Researcher: The target is an H15 domain-containing protein from Candidatus Nitrosopelagicus sp.: MVFKKPKIPTKDVMKYIEKKKTVTYLQLVSKFCSNERDTELRNFVAHNLRQKIYLQINRGTLKRVSKGKYKFNHN

The starting binder is a 117-residue nanobody: QVQLAESGGGLVQPGGSLRLSCSASGGTFRNYDLGWYRQAPGKQRELVASIGSSSSSYTNYADSVKGRFTISRDNVEKRVYLEMNNLKPEDTAVYYCNAFNPDGGYWGQGTQVTVSS

Folding the sequences together gives this model.
Amino acid sequence: MVFKKPKIPTKDVMKYIEKKKTVTYLQLVSKFCSNERDTELRNFVAHNLRQKIYLQINRGTLKRVSKGKYKFNHN
Amino acid sequence: QVQLAESGGGLVQPGGSLRLSCSASGGTFRNYDLGWYRQAPGKQRELVASIGSSSSSYTNYADSVKGRFTISRDNVEKRVYLEMNNLKPEDTAVYYCNAFNPDGGYWGQGTQVTVSS
Repeated sequence: MVFKKPKIPTKDVMKYIEKKKTVTYLQLVSKFCSNERDTELRNFVAHNLRQKIYLQINRGTLKRVSKGKYKFNHN
Repeated sequence: QVQLAESGGGLVQPGGSLRLSCSASGGTFRNYDLGWYRQAPGKQRELVASIGSSSSSYTNYADSVKGRFTISRDNVEKRVYLEMNNLKPEDTAVYYCNAFNPDGGYWGQGTQVTVSS
């Protein structure tokens, strides 16, 4: 069995943001990253979360409304 | 505000190697996660490799490039690198340098990598 680092599904992040309308980065960390007790693994999961946020901003599905704050971007 | 400029792309034969470089200006470089993304025609931009802002040395690679590509960063010279070895035609894409944190994110203009006989 190959041990893999956990990754957050992008669809789960986007569904959460859509439900909340506007979220902060800290709210996303609390929701998706805080369950990891291992500091190294938690940092990896948080890094993965940040990659997803920024990619979705670039694709236009997420909008940065202020520092550390995002909303779902409806067309 | 951070400006990013990629270099090192080009045409290379299968099995060959390239080293991409990205220089950054402005901002506090150490505070950013850095990454390389790529986009082939007709496809969405995808993660190739990323390296964390912390001294913990976290790296993350797409499965398709593990063992062949290596990301690194130089915080003194404000550069991020992608060493690409054993290149395959499937690696053909525009490669983008990226810097991001919760407060902001920036992309370079891209550098073309073409792997073809």

With each chain numbered sequentially, not by an antibody scheme, how does it sit?

Modeller: All structures and binding outcomes here are predictions, not measurements. In CDR3, P102 rests against target Y25 and R50, while its backbone hydrogen-bonds to target R64, G68 and Y70. Nearby, F100 meets target Y54, and D103 meets target K67. CDR1's D33 forms a salt bridge with target R50 and touches target H47. In CDR2, S50 hydrogen-bonds to target H47 and Q51, and Y58 lies across target E40, N43 and F44. Framework Q44, N60 and W107 reach target R59, Q51 and N58, respectively.

Researcher: G105→Y replaces a CDR3 glycine that grazes target R64. Is the predicted effect on affinity enhancing, neutral or detrimental?

Modeller: Detrimental. No reliable binding pose emerges, perhaps because the loop cannot accommodate a ring here. The starting design remains the current lead.

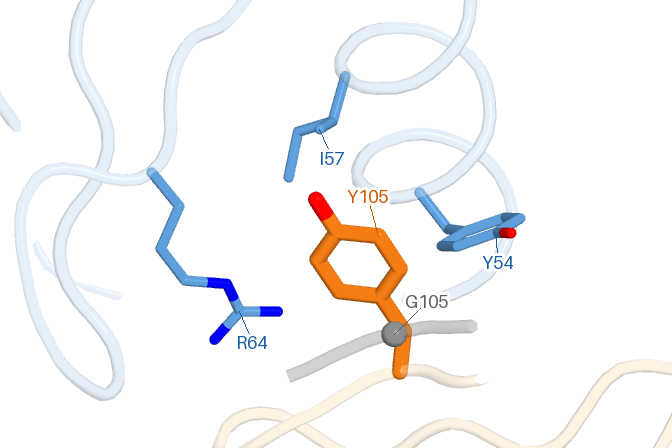
G105→Y near target Y54, I57 and R64, with the old residue gray, the new one orange and target residues blue. Throughout, dashed lines are the polar contacts of just the one model drawn; the text follows the consensus of the predictions, so the two can differ.

Researcher: I51→L/G52→S/P102→Q changes two CDR2 residues that brush target H47, plus the proline against target Y25 and R50. Is it modelled as affinity-enhancing, affinity-reducing or neutral?

Modeller: Affinity-reducing, and its placement is uncertain. Losing the well-connected proline is a plausible cause, but the three effects cannot be separated.

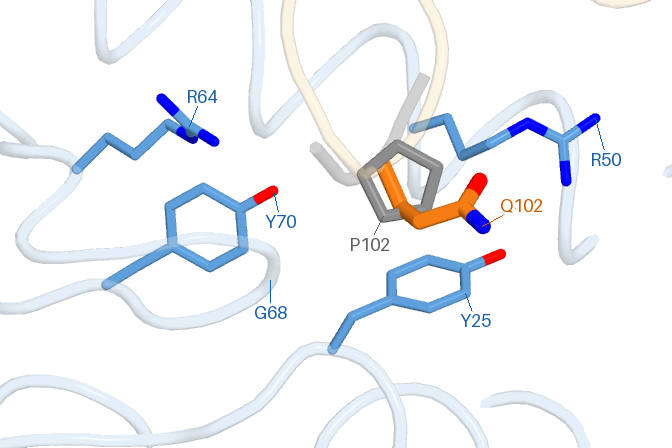
P102→Q with target Y25, R50, R64, G68 and Y70.

Researcher: Y58→E removes the CDR2 ring that covers target E40, N43 and F44 and hydrogen-bonds to the E40 backbone. Is predicted binding increased, decreased or unchanged?

Modeller: About unchanged, so the tyrosine stays. Glutamate settles against target N43 and H47, which may offset the lost contacts.

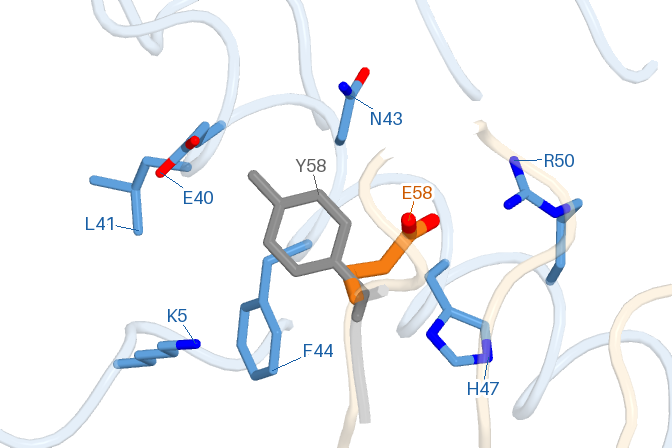
Y58→E with target E40, N43, F44 and H47.

Researcher: P102→N changes only the CDR3 proline against target Y25 and R50. Is this variant predicted to be the better binder?

Modeller: No, predicted worse, without a dependable pose. Proline offers a nonpolar ring and restricts the backbone, probably positioning it for the bonds to target R64, G68 and Y70. Asparagine is polar and more flexible.

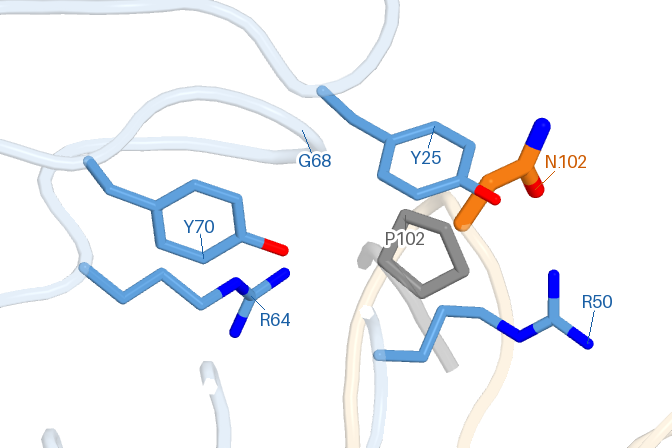
P102→N with target Y25, R50, R64, G68 and Y70.

Researcher: S54→N/N101→G/P102→R alters that proline again, along with CDR2's S54, which has no stable contact, and CDR3's N101, which skims target R64. Keep or toss, on predicted binding?

Modeller: Toss; computed binding worsens sharply, and no clear pose is found. Adding glycine while removing the adjacent proline may leave CDR3 too loose.

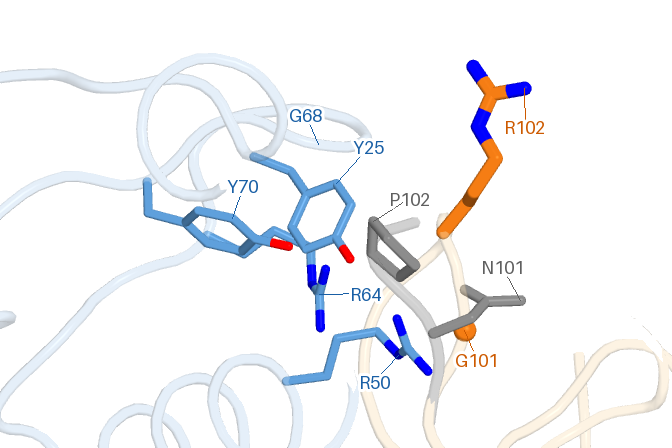
P102→R and N101→G overlaid on the earlier design's pose, with target Y25, R50 and R64.

Researcher: D33→E/S57→Y/P102→R lengthens the CDR1 acid paired with target R50, enlarges a CDR2 serine lacking steady contact, and replaces the proline against target Y25 and R50. Is that expected to favor binding?

Modeller: No, it is predicted to be strongly unfavorable, with the docking unresolved. Arginine near target R50 and R64 could be repelled, though the other mutations may contribute.

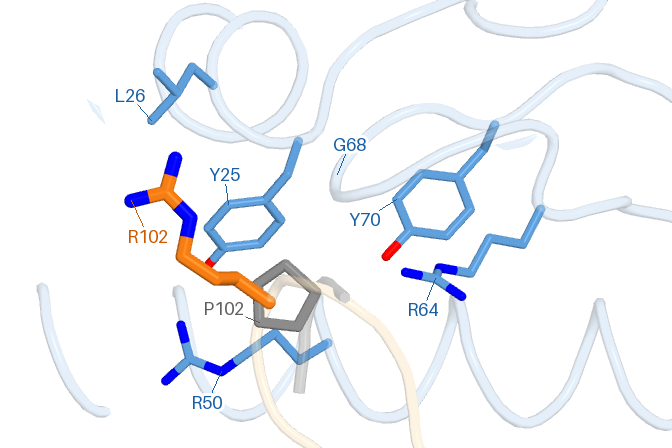
P102→R with target Y25, L26, R50 and R64.

Researcher: G104→T puts a branched side chain on a CDR3 position that grazes target R64. Enhancing, neutral or detrimental for modelled affinity?

Modeller: Enhancing, and this becomes the current lead. Threonine still only grazes target R64. Elsewhere, framework Y37 gains a hydrogen bond to target Q51 as binder S50 loses its own, and binder D103 gains one to the target G68 backbone. Threonine may act indirectly, by limiting the loop's shapes.

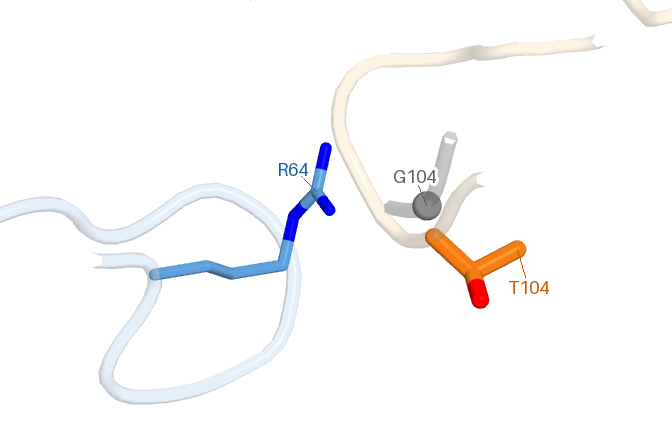
G104→T beside target R64.

Researcher: Y58→R replaces the CDR2 ring lying on target E40, N43 and F44. Is the prediction affinity-enhancing, affinity-reducing or neutral?

Modeller: Strongly affinity-reducing, with no trustworthy pose. Although target E40 is acidic, a long, positive side chain seems to suit this patch poorly.

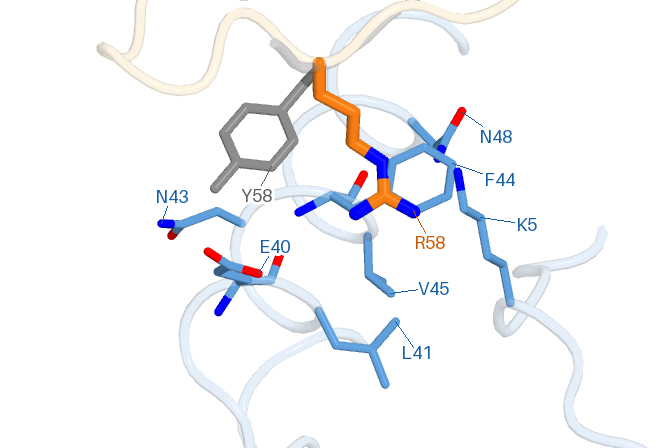
Y58→R overlaid on the earlier design's pose, with target E40, N43 and F44.

Researcher: F100→G strips the ring from a CDR3 residue that leans on target Y54 and also bonds to it through the backbone. Does computed binding rise, fall or hold?

Modeller: It falls steeply, and the binder cannot be placed reliably. Lost aromatic packing and extra loop flexibility are both possible reasons.

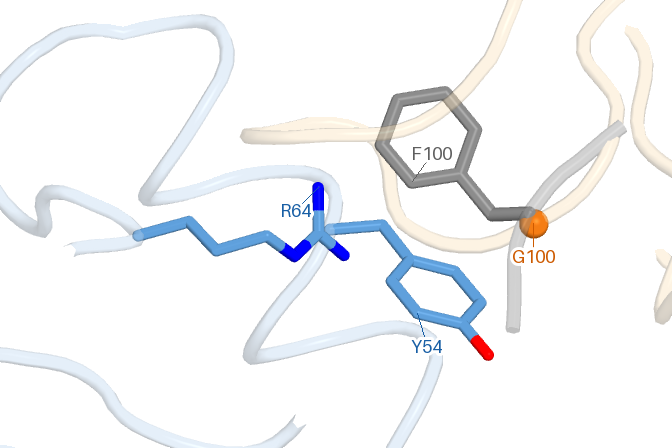
F100→G overlaid on the earlier design's pose, with target Y54 and R64.

Researcher: Y58→I puts a branched hydrocarbon where the CDR2 tyrosine meets target E40, N43 and F44. Is it predicted to bind better?

Modeller: Yes, predicted better, so the current lead now carries I58 and T104. Isoleucine nestles against target F44 and H47, and binder D33 picks up packing with target H47. A compact nonpolar group probably fits those rings well.

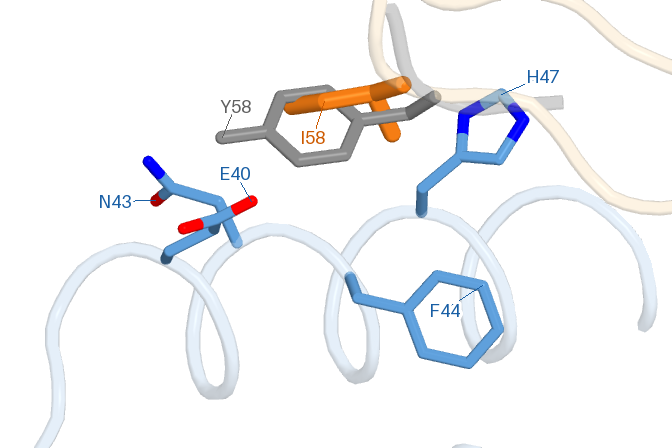
Y58→I with target E40, N43, F44 and H47.

Researcher: N101→D puts a charge on a CDR3 residue whose backbone now hydrogen-bonds to target R64. Do the predictions say keep or toss?

Modeller: Toss; expected binding is much worse, and the pose is uncertain. An acid near arginine sounds attractive, but the existing bond uses the backbone. The amide may instead help hold the loop's shape.

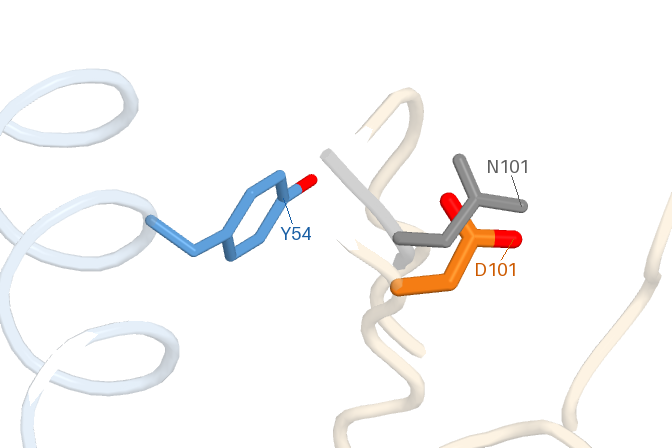
N101→D beside target Y54.

Researcher: T104→G restores the CDR3 glycine where threonine lightly touches target R64. Is that favorable for modelled binding?

Modeller: No, highly unfavorable. Glycine keeps the faint contact and framework L47 now meets target Q51, but hydrogen bonds vanish from binder Y37 to target Q51 and from binder N101 to target R64. In this lead, threonine appears to support contacts beyond its own.

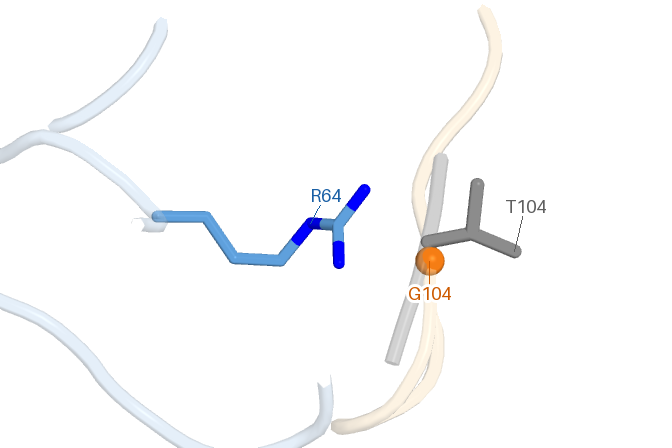
T104→G beside target R64.

Researcher: With I58 in place, F100→G again removes the CDR3 ring resting on target Y54. Is the predicted effect enhancing, neutral or detrimental?

Modeller: Severely detrimental, again without a settled pose. This version of the loop seems to depend on phenylalanine too.

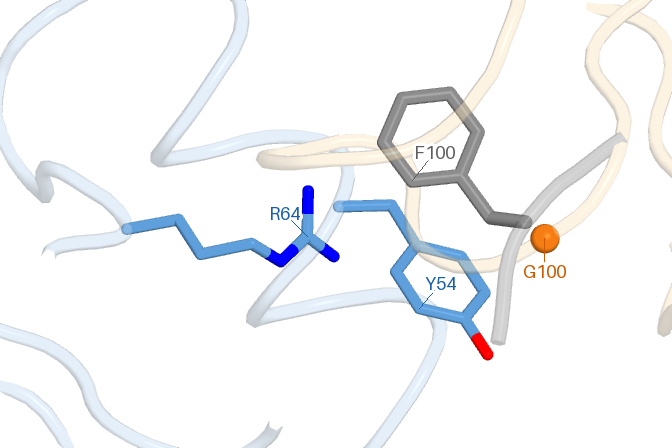
F100→G superimposed on the earlier design's pose, with target Y54 and R64.

Researcher: I51→Y/F100→G/T104→G enlarges a CDR2 residue brushing target H47, and removes both the CDR3 ring on target Y54 and the threonine near target R64. Is it computed to enhance affinity, reduce it or neither?

Modeller: To enhance it, and all three mutations enter the current lead. Y51 and G104 still make only faint contact, while G100 retains the backbone bond to target Y54. Binder N101 gains a backbone bond to that tyrosine, and framework N60 meets target F44. Each glycine mutation alone is very damaging, so the effects depend on one another. The loop may settle differently, but the contacts do not fully explain the gain, and no variant isolates Y51.

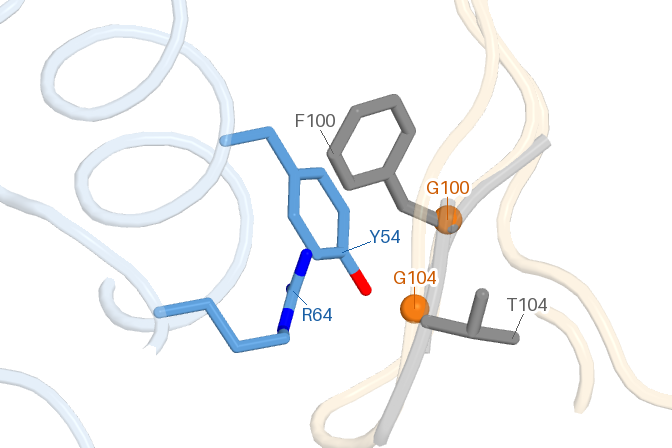
F100→G and T104→G with target Y54 and R64.

Researcher: Y51→L/P102→I/D103→T changes the CDR2 residue skimming target H47, the CDR3 proline on target Y25 and R50, and the aspartate that touches target K67 and bonds to target G68. Is predicted binding increased, decreased or unchanged?

Modeller: Greatly decreased, with no convincing pose. Isoleucine is nonpolar but lacks proline's backbone constraint, and losing an acid beside a lysine could add to the cost. No single mutation can be blamed.

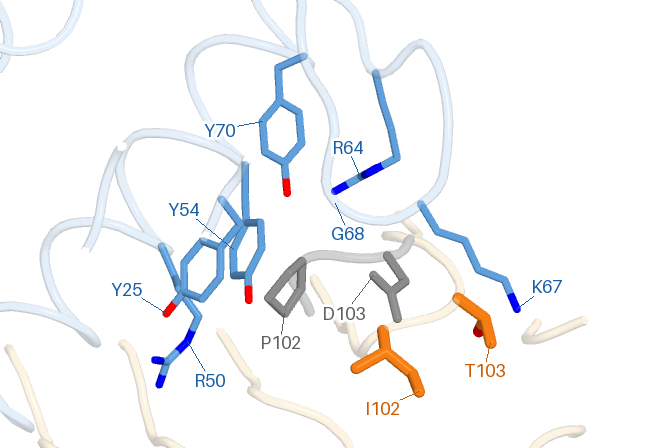
P102→I and D103→T overlaid on the earlier design's pose, with target Y25, R50, K67 and G68.

Researcher: S50→H replaces the CDR2 serine that hydrogen-bonds to target H47 and sits against target Q51. Is this the better predicted binder?

Modeller: No, predicted far worse, and its position is unresolved. An imidazole ring probably crowds a space that suits a small hydroxyl.

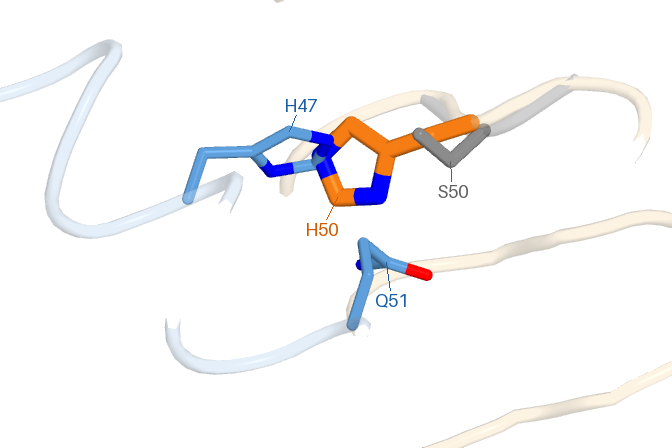
S50→H overlaid on the earlier design's pose, with target H47 and Q51.

Researcher: I58→T keeps a branched side chain at the CDR2 position against target N43, F44 and H47. Keep or toss?

Modeller: Toss; predicted binding drops sharply, with no reliable pose. Threonine may offer too little packing surface. Polarity alone is an unlikely explanation, since the longer glutamate is tolerated in the starting design.

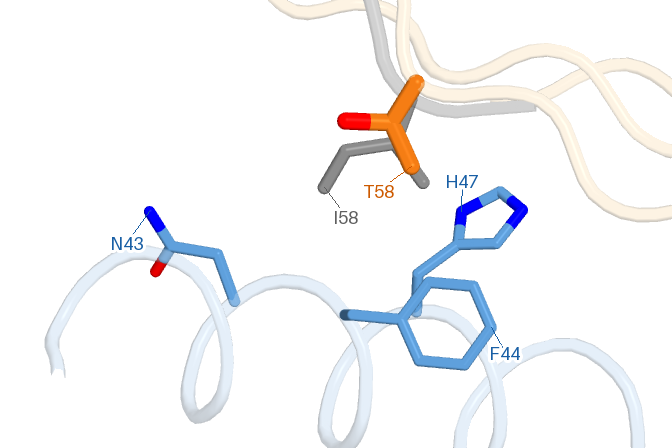
I58→T overlaid on the earlier design's pose, with target N43, F44 and H47.

Researcher: Which design comes out best overall?

Modeller: The one differing from the start by I51→Y/Y58→I/F100→G, with position 104 back to glycine. It has a confidently modelled interface and is predicted to bind far better than the start: QVQLAESGGGLVQPGGSLRLSCSASGGTFRNYDLGWYRQAPGKQRELVASYGSSSSSITNYADSVKGRFTISRDNVEKRVYLEMNNLKPEDTAVYYCNAGNPDGGYWGQGTQVTVSS

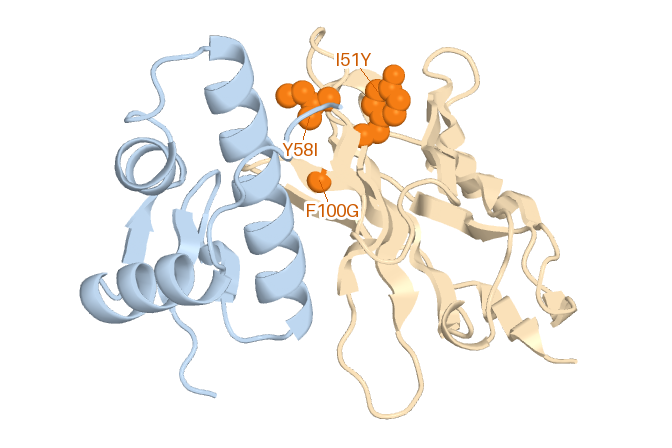
The final complex, with the target pale blue, the binder pale orange and side chains that differ from the start as orange spheres.

Researcher: What does this target want from a binder?

Modeller: The predictions favor a CDR3 that bonds through its backbone to target Y54, R64, G68 and Y70, with proline at 102 against target Y25 and R50. Every variant replacing that proline fares worse. On either side, the best design keeps a neutral N101 and an acidic D103, the latter beside target K67.

Along the target's helical face, they favor a small hydroxyl at binder position 50 for target H47, and isoleucine at 58 against target F44 and H47, with binder D33 still paired to target R50. The framework contributes too: Y37 bonds to target Q51, R45 lies against target L55 and N58, and D63 pairs with target K4.

They disfavor histidine at binder position 50, arginine or threonine at 58, aspartate at 101 and tyrosine at 105. Glycines at 100 and 104 come out ahead when introduced together with Y51, but not singly, so those three are best treated as a set.